# Fitting an antibody to a VRR-NUC domain

A tryptophan, with its broad, flat indole ring, sits on a helix of a bacterial VRR-NUC domain-containing protein. That protein is our target, and the binder is an antibody Fv, numbered sequentially along each chain. All effects described here come from predicted structures judged at the interface, with nothing measured.

Target: MKESEIQAQIRDYLRWTGWFVVKIHQSLGSYRGIADLYALRDGQHVWIEVKRPDGRQSEYQKRFQRDIEKHGGTYILARSVADVEHLAGEKQLQLDRR

Starting design: VH: QVQLVQSGAEVKKPGSSVKVSCKASGGTFRNYAISWVRQAPGQGLEWMGGIIPSNGITNYAQKFQGRVTITADESTSTAYMELSSLRSEDTAVYYCARSDQPYSFDFAIWGQGTMVTVSS VL: DIQMTQSPSTLSASVGDRVTITCRASRDVDNYLAWYQQKPGKAPKLLIYLANTLQSGVPSRFSGSGSGTEFTLTISSLQPDDFATYYCQQNVNGLTLTFGGGTKVEIK

Predicted complex (target, then binder):
């Protein structure tokens, strides 16, 4: 399965479960190795790097992960939706629409 | 090869409720979103809502919020849609549908449809 | 909710014609758009997903294009089996999903 298809499934799952999800496009001048997705729900912030099952982080991506975690952030290396299923958490089974 | 088999046709009076079942066979159930789509006679397709069976999280189209309840039972691989306070405008064929990919919403697999007729 | 507007609502064509159906979204849906074919008395059949990816088992005369707010389904050479109603569907938001109003392709 293509990495882009895995990313789409992760975005769909997170949005379904109440996360605000932003796709990150890396450009010149941005952090080298920035994650693919940023997710926000109820003040919780998660950075998500998406890889095929056999894919590896670059050295730049590893540095980004360390920087996020050093500052108390949450970073997930996801190879499938299974790696983010826990992000549904104990929030309502039916999402609170406010 | 996954199949979705729905419960049989129903005739209902206005103000009552209907509950349609959708049984999945031939594959994994828990991580595939099940959606419900209806079609009134001679009309287009209308998404009502859906559920992810593994966590029971539902989303509903605004039009049906408050009248529709979607549930899933992993032990029987069956999803249900219940529509309450029925009106004649609710006369339609009701489909369940899912993707061939987990957590996806391009509907490759459809049930056969369930005709619900609401008349006095 | 994202409104999906299909045009035309009805289209008359002959076998062998090139048929083009348009779908417009009220806001950016990226490439999260699917196309379905439906014949009377039958459930819809998925043709195209992710705007331009052909579903397995669908004839290659069907193709999809577009992104953002404008999308096109093309049948390069209409066959007798292709007289049906066609629907687009956006699934960008994961919270709500909407179908277009449909395009009926009739024999001329």

In the starting model, heavy-chain Trp47, Ile52, Ile57, Asn59 and Phe105 and light-chain Leu95 surround that tryptophan, target Trp16. Heavy-chain Tyr103 lies against target Tyr13 and Val81, while the light chain reaches target Ala8, Arg11 and Arg15.

## 1. Arginine in CDR-H2

Problem: What follows from heavy-chain Asn59Arg with light-chain Tyr32Phe and Gly94Ser?

Solution: The variant is a poorer predicted binder than the start, and has no reliable pose. Asn59 had hydrogen-bonded to the backbone of target Trp16, and Tyr32 to target Arg11. Arginine may be too long for the first bond, and phenylalanine lacks a hydroxyl for the second.

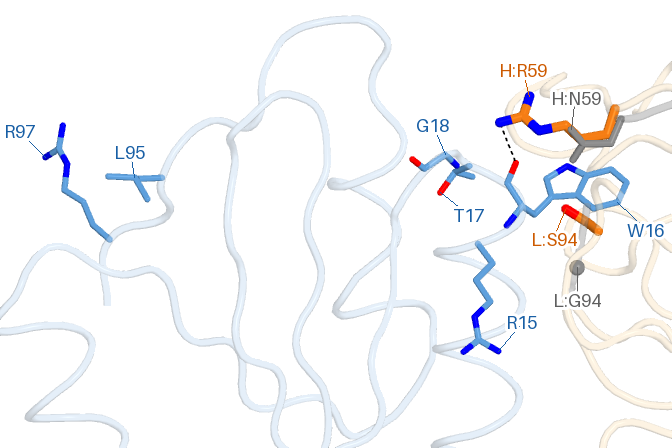
Heavy-chain Asn59Arg and light-chain Gly94Ser near target Arg15 and Trp16, with old side chains gray, new ones orange and target residues blue. Each close-up shows one of several predicted models, with close polar atoms joined by dashes; the text counts only contacts that most of the models share.

## 2. Reshaping hydrophobic side chains

Problem: How do heavy-chain Ile57Asp, Tyr103Trp and Phe105Ala fare?

Solution: They come out far behind in the prediction, with the docking uncertain. Ile57 and Phe105 both covered target Trp16, which charged aspartate and tiny alanine would probably do badly. Tryptophan also lacks the hydroxyl that Tyr103 could offer target Glu85.

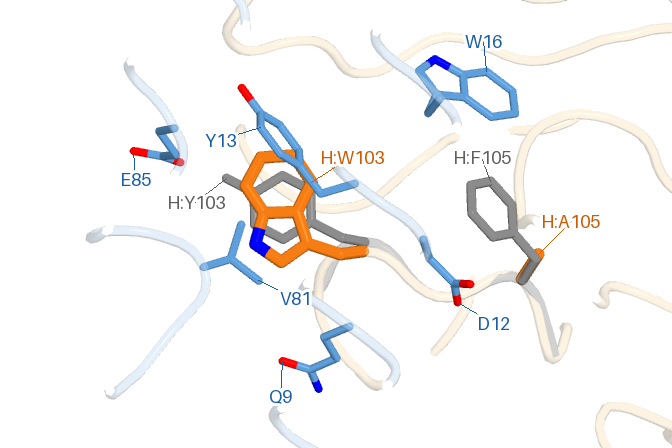
Heavy-chain Tyr103Trp and Phe105Ala, laid onto the earlier pose, near target Tyr13, Trp16 and Glu85.

## 3. Shifting charge

Problem: What about heavy-chain Arg30Gln and Ser104Asp with light-chain Tyr32Ile?

Solution: Predicted binding is much poorer, and no trustworthy pose emerges. Arg30 had no stable contact, but Ser104 grazed target Asp12, which could repel another aspartate. Isoleucine also gives up the ring and hydroxyl that Tyr32 presented to target Arg11.

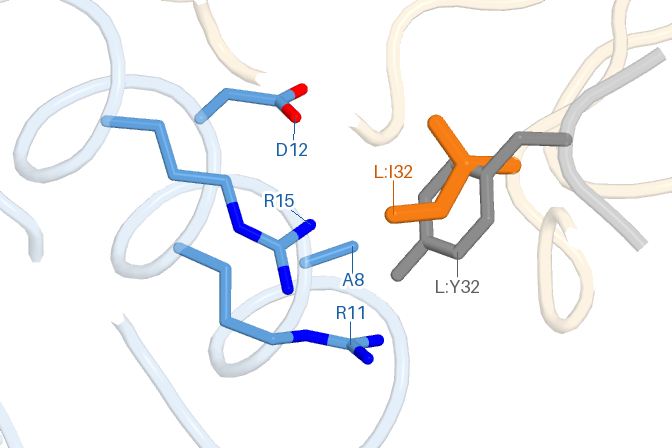
Light-chain Tyr32Ile near target Ala8, Arg11 and Arg15.

## 4. Larger residues in both chains

Problem: Do heavy-chain Ile51Phe and light-chain Tyr32Arg and Gly94Tyr help?

Solution: This set comes out behind in the prediction, without a dependable pose. Ile51 and Gly94 only brushed target Trp16, yet that need not mean there is room for rings. Arginine replacing Tyr32 might also be repelled by target Arg11.

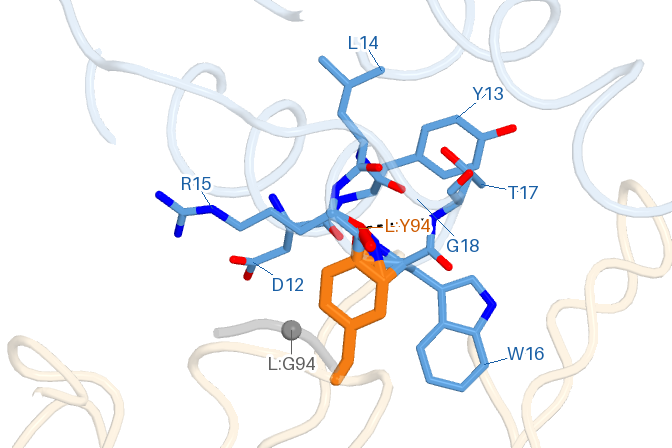
Light-chain Gly94Tyr near target Arg15, Trp16 and Gly18.

## 5. A ring and a lysine

Problem: What happens with heavy-chain Asn55Phe in CDR-H2 and Ser104Lys in CDR-H3?

Solution: The pair makes a better predicted binder and becomes the best design so far. Phe55 trades a hydrogen bond to target Tyr13 for packing against target Tyr13, Val81 and Glu85. Lys104 rests on target Asp12, plausibly helped by their opposite charges.

The pose also shifts: heavy-chain Ala33 meets target Trp16, while heavy-chain Trp47 and Ile57 leave it. Neither substitution can take the credit alone.

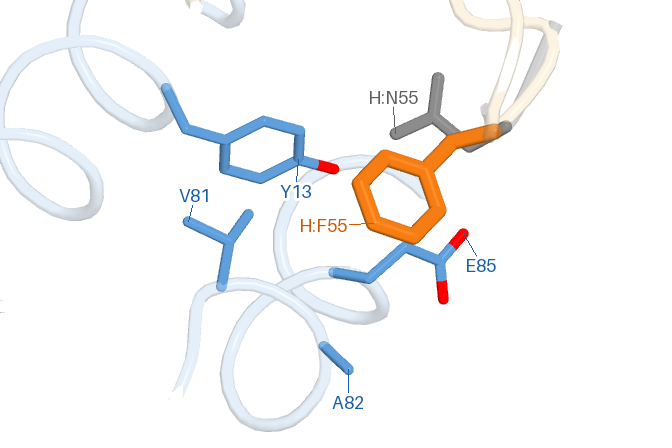
Heavy-chain Asn55Phe near target Tyr13, Val81 and Glu85, with the old binder laid onto the new pose.

## 6. Moving a phenylalanine

Problem: With Phe55 and Lys104 retained, how do heavy-chain Gly50Pro, Ile52Phe and Phe105Asn perform?

Solution: They fall behind in the prediction. Pro50 and Phe52 both contact target Trp16, but small, polar Asn105 scarcely reaches the target Arg15 and Trp16 that Phe105 covered. Hydrogen bonds from heavy-chain Asn59 and light-chain Gly94 to the target backbone also vanish, perhaps outweighing the added packing.

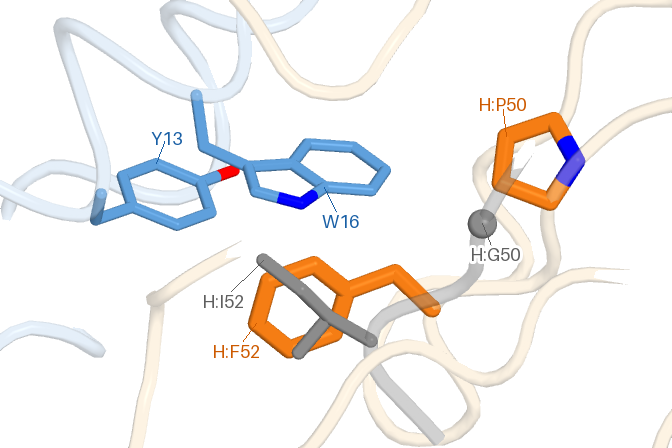
Heavy-chain Ile52Phe and Gly50Pro beside target Tyr13 and Trp16.

## 7. Exchanging rings

Problem: Are heavy-chain Ile52Pro, Tyr103His and Phe105Tyr tolerated?

Solution: The result is a far poorer predicted binder, of uncertain pose. The original residues together lined the target helix from Gln9 to Trp16. Proline may distort CDR-H2, histidine offers less hydrophobic surface, and tyrosine adds a hydroxyl that may lack a partner.

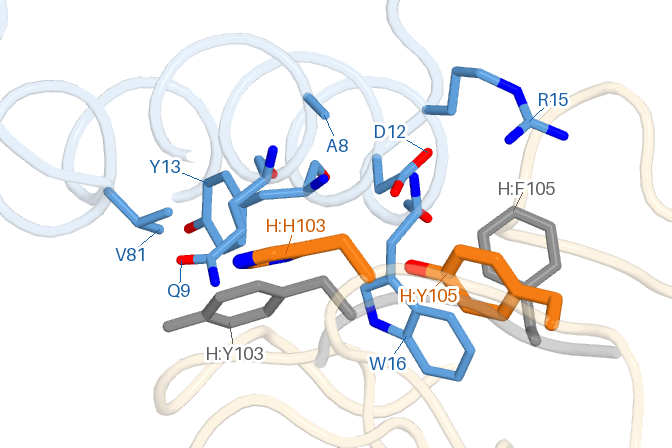
Heavy-chain Tyr103His and Phe105Tyr, laid onto the earlier pose, near target Asp12, Tyr13 and Trp16.

## 8. A methyl and an arginine

Problem: What do heavy-chain Gly50Ala and Asn59Arg do to CDR-H2?

Solution: They put the design far behind in the prediction and leave its placement unresolved. Gly50 lay at the edge of target Trp16, where even a methyl might crowd. As in trial 1, arginine replaces the short amide that bonded to that residue's backbone.

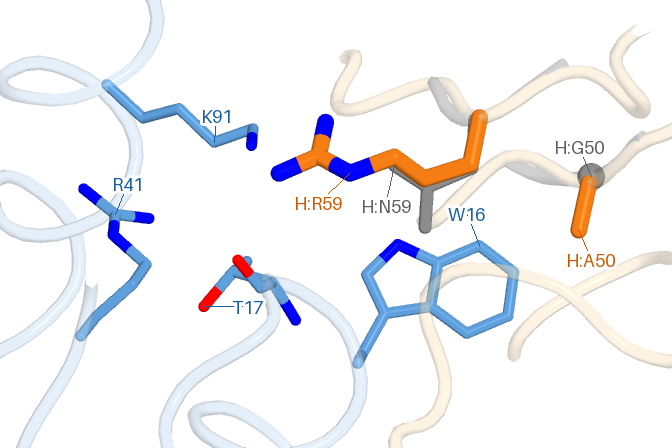
Heavy-chain Asn59Arg and Gly50Ala, laid onto the earlier pose, near target Trp16 and Thr17.

## 9. One smaller, one larger

Problem: How does heavy-chain Ile52Val combine with light-chain Asn93Tyr?

Solution: Predicted binding is far poorer, with no credible pose. Valine trims a carbon from a side chain touching target Tyr13 and Trp16. Tyrosine adds bulk where Asn93 just skimmed target Arg15 and Gly18. Either could be responsible.

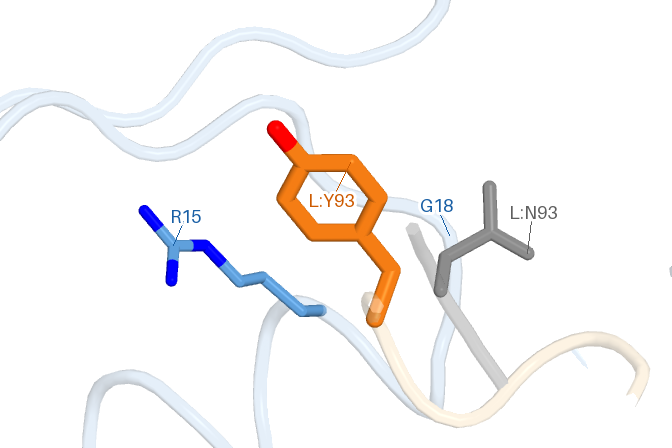
Light-chain Asn93Tyr near target Arg15 and Gly18.

## 10. Methionine and hydroxyls

Problem: Where do heavy-chain Gly50Thr, Phe55Met and Phe105Tyr lead?

Solution: This variant lands far behind in the prediction and docks unreliably. Flexible methionine replaces the ring lying on target Tyr13 and Val81. The other substitutions add bulk and hydroxyls beside target Trp16, where space may be tight.

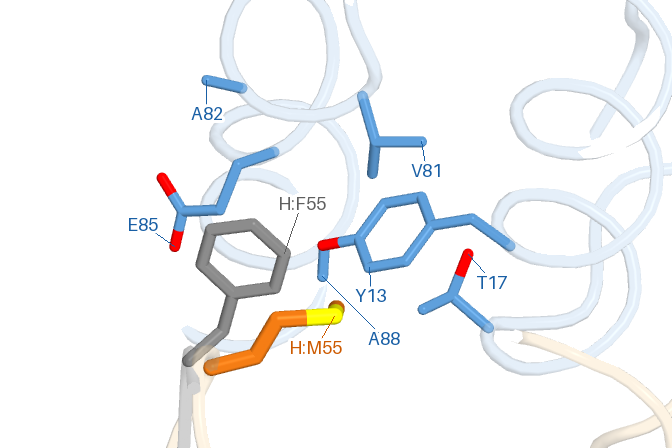
Heavy-chain Phe55Met, laid onto the earlier pose, near target Tyr13, Val81 and Glu85.

## 11. A greasier CDR-H3

Problem: What comes of heavy-chain Pro102Leu and Tyr103Phe with light-chain Asn93Tyr?

Solution: It is a much poorer predicted binder, lacking a settled pose. Pro102 touched target Gln9 and may have braced the loop carrying Tyr103, whose ring spanned target Gln9, Asp12, Tyr13 and Val81. Since Asn93Tyr recurs, the missing hydroxyl cannot be singled out.

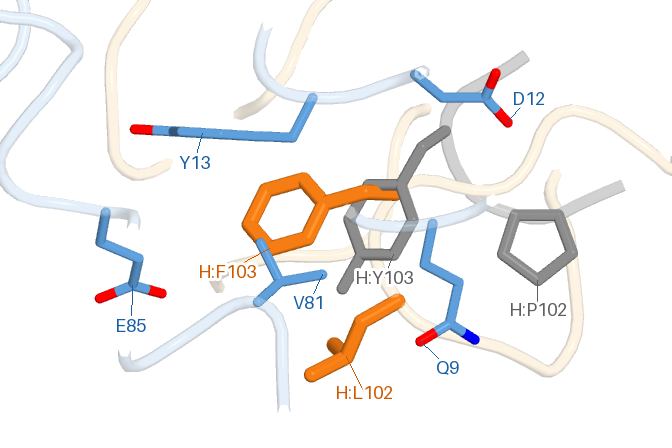
Heavy-chain Tyr103Phe and Pro102Leu near target Gln9, Tyr13 and Val81.

## 12. Tryptophan in each chain

Problem: Can heavy-chain Ile57Trp and Tyr103Ser work with light-chain Gly94Trp?

Solution: The prediction puts them far behind, with no convincing pose. Serine removes the broad ring of Tyr103. The indoles may be too large where Ile57 met target Ala88 and where Gly94 bonded backbone to backbone with target Arg15.

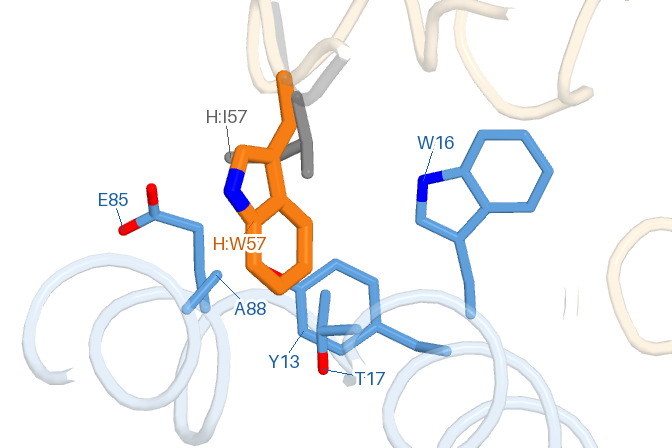
Heavy-chain Ile57Trp, laid onto the earlier pose, near target Trp16, Thr17 and Ala88.

## 13. A pair of prolines

Problem: What if heavy-chain Ala33Pro and light-chain Gly94Pro stiffen CDR-H1 and CDR-L3?

Solution: The design becomes a far poorer predicted binder. Pro33 loses alanine's contact with target Trp16. Pro94 nestles against target Arg15 and Trp16, but glycine's backbone bond to that arginine disappears, as does one from light-chain Asn91. Proline has no backbone NH and restricts loop shape, either of which could matter.

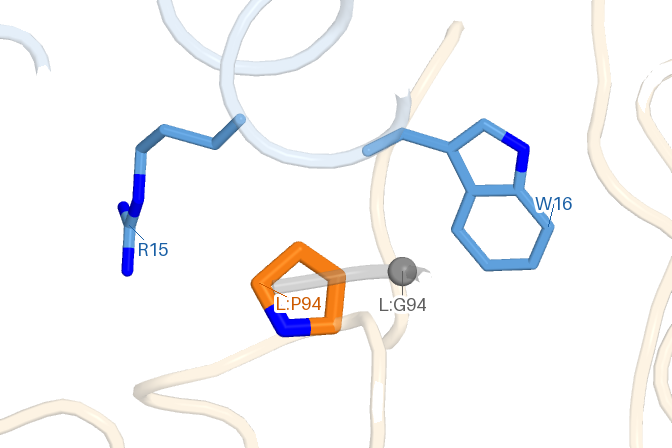
Light-chain Gly94Pro beside target Arg15 and Trp16.

## 14. Leucine, threonine and glutamine

Problem: How do heavy-chain Phe105Leu and light-chain Asn91Thr and Leu95Gln compare?

Solution: They come out ahead in the prediction and are carried forward. Leu105 keeps target Arg15 and Trp16 covered and also reaches target Asp12, which heavy-chain Lys104 leaves. An aromatic ring therefore seems unnecessary at this position.

Thr91 preserves the backbone bond to target Arg15, and Gln95 stays against target Thr17 and Gly18, a partly polar edge that may suit it. Heavy-chain Tyr103 and light-chain Leu97 gain contacts with target Trp16. The gain belongs to the set.

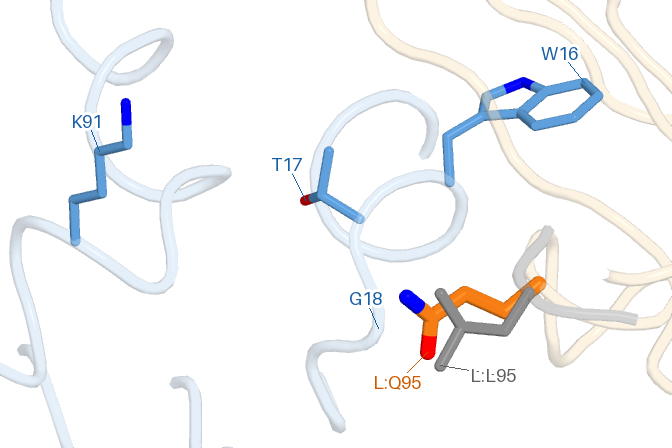
Light-chain Leu95Gln near target Thr17 and Gly18.

## 15. Revisiting asparagine

Problem: On this new base, what do heavy-chain Ile34Val and Phe55Asn with light-chain Thr96Ser bring?

Solution: They yield a better predicted binder, now the best design so far. The restored Asn55 swaps ring packing for hydrogen bonds to target Tyr13 and Glu85, whose hydroxyl and carboxylate suit an amide. Heavy-chain Ile57 regains its backbone bond to target Trp16, although heavy-chain Tyr103 and Leu105 leave target Asp12.

Positions 34 and 96 have no stable target contact before or after, so any contribution is presumably indirect. Both ring and amide have served at position 55, suggesting that the choice depends on the surroundings.

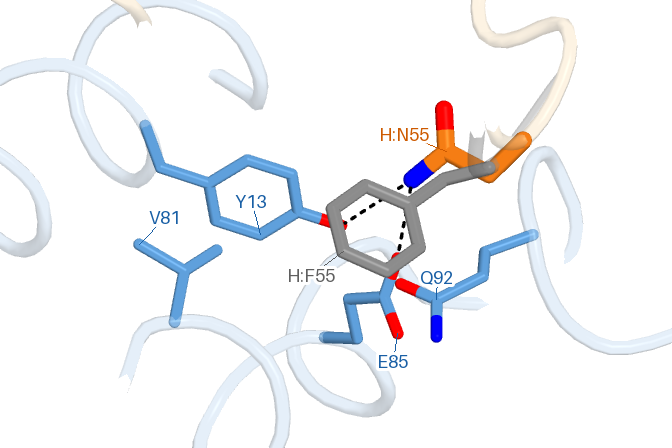
Heavy-chain Phe55Asn near target Tyr13, Val81 and Glu85.

## 16. Glutamine beside tryptophan

Problem: Does this design benefit from heavy-chain Pro102Gln and Tyr103Trp?

Solution: It drops far behind in the prediction. Trp103 touches the same target Gln9, Tyr13 and Val81 as tyrosine, but Gln102 hardly keeps proline's contact with target Gln9. Heavy-chain Asn55 loses its hydrogen bonds and light-chain Gly94 its backbone bond, suggesting that the changes unsettle the wider interface.

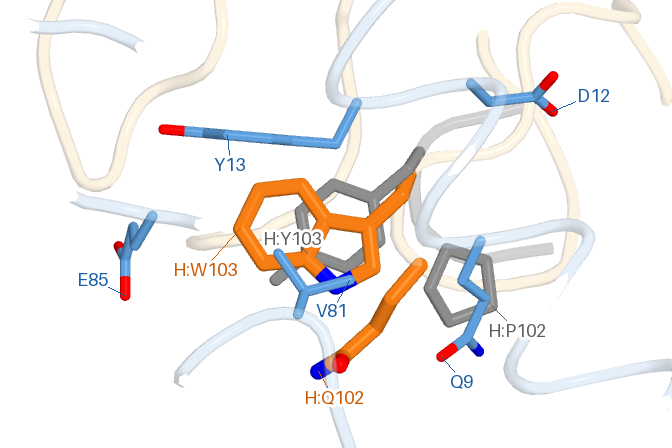
Heavy-chain Tyr103Trp and Pro102Gln near target Gln9, Tyr13 and Val81.

## 17. Moving a branch

Problem: What if heavy-chain Tyr103Trp is paired with Ile52Leu instead?

Solution: This is a poorer predicted binder. Both residues keep their packing partners, including target Tyr13. However, heavy-chain Asn55 loses target Glu85, and light-chain Gly94 loses target Arg15. These bonds also broke in trial 16, which casts suspicion on the shared tryptophan without isolating it.

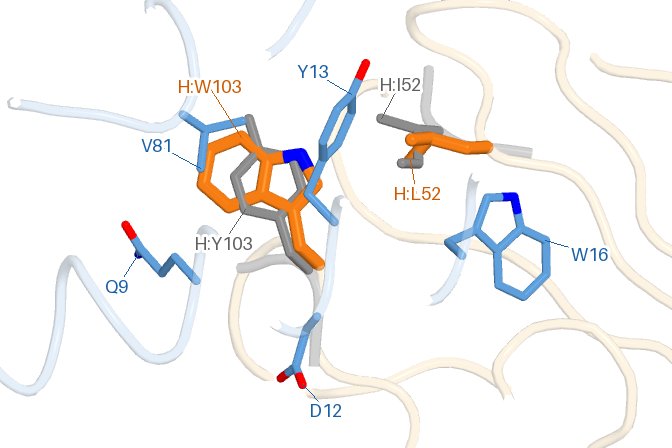
Heavy-chain Tyr103Trp and Ile52Leu near target Tyr13, Trp16 and Val81.

## 18. Small changes in CDR-L3

Problem: How do light-chain Thr91Ser and Val92Leu fare?

Solution: The pair comes out behind in the prediction. Both original residues only grazed target Arg15. Ser91 now loses touch, while Leu92 gains a backbone hydrogen bond to it. Across the interface, heavy-chain Asn55 loses its bond to target Glu85, though these contacts do not fully explain the outcome.

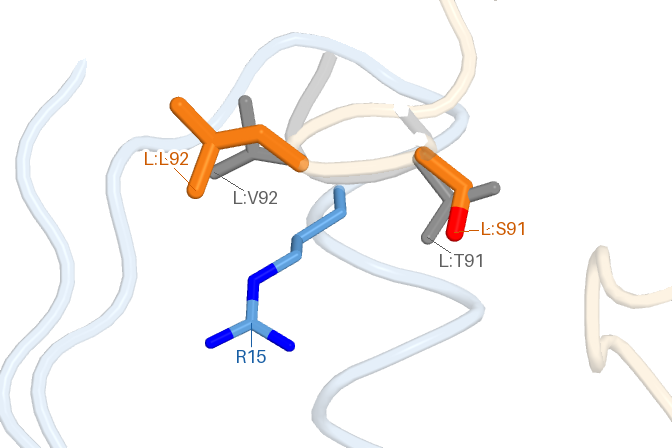
Light-chain Val92Leu and Thr91Ser near target Arg15.

## What this target wants

The best design overall comes from trial 15. It is a far better predicted binder than the start, with a confidently modelled interface. It carries heavy-chain Ile34Val, Ser104Lys and Phe105Leu and light-chain Asn91Thr, Leu95Gln and Thr96Ser.

Final design: VH: QVQLVQSGAEVKKPGSSVKVSCKASGGTFRNYAVSWVRQAPGQGLEWMGGIIPSNGITNYAQKFQGRVTITADESTSTAYMELSSLRSEDTAVYYCARSDQPYKLDFAIWGQGTMVTVSS VL: DIQMTQSPSTLSASVGDRVTITCRASRDVDNYLAWYQQKPGKAPKLLIYLANTLQSGVPSRFSGSGSGTEFTLTISSLQPDDFATYYCQQTVNGQSLTFGGGTKVEIK

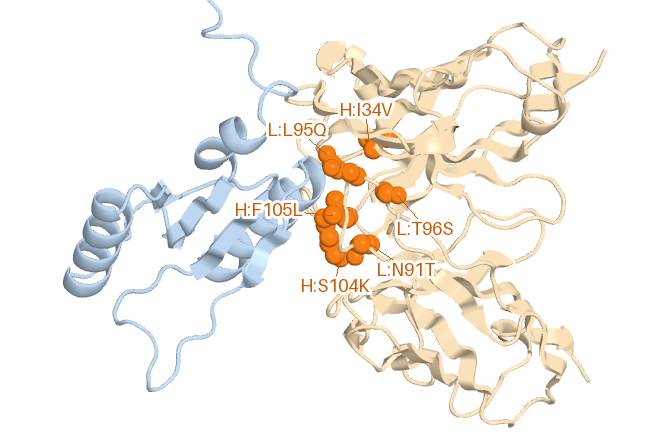
The final complex, with the target pale blue, the binder pale orange and side chains differing from the start as orange spheres.

The predictions favor compact hydrophobic side chains around target Trp16: heavy-chain Ala33, Ile52 and Leu105. Heavy-chain Ile57 and Asn59 add hydrogen bonds to that tryptophan, with isoleucine using its backbone. Beside target Gln9, Tyr13 and Val81, they favor heavy-chain Pro102 and Tyr103, with the short amide of heavy-chain Asn55 bridging target Tyr13 and Glu85.

On the light chain, the favored arrangement has Tyr32 packing and hydrogen-bonding with target Arg15, Gly94 meeting that arginine's backbone, and polar Gln95 beside target Gly18.

Because substitutions always came in groups, the cautions are inferences. The predictions disfavor side chains at heavy-chain Gly50 and light-chain Gly94, arginine at heavy-chain 59, tiny or polar residues at heavy-chain 105, and replacing heavy-chain Ile52 or Tyr103. Above all, they favor packing that leaves the surrounding hydrogen bonds intact.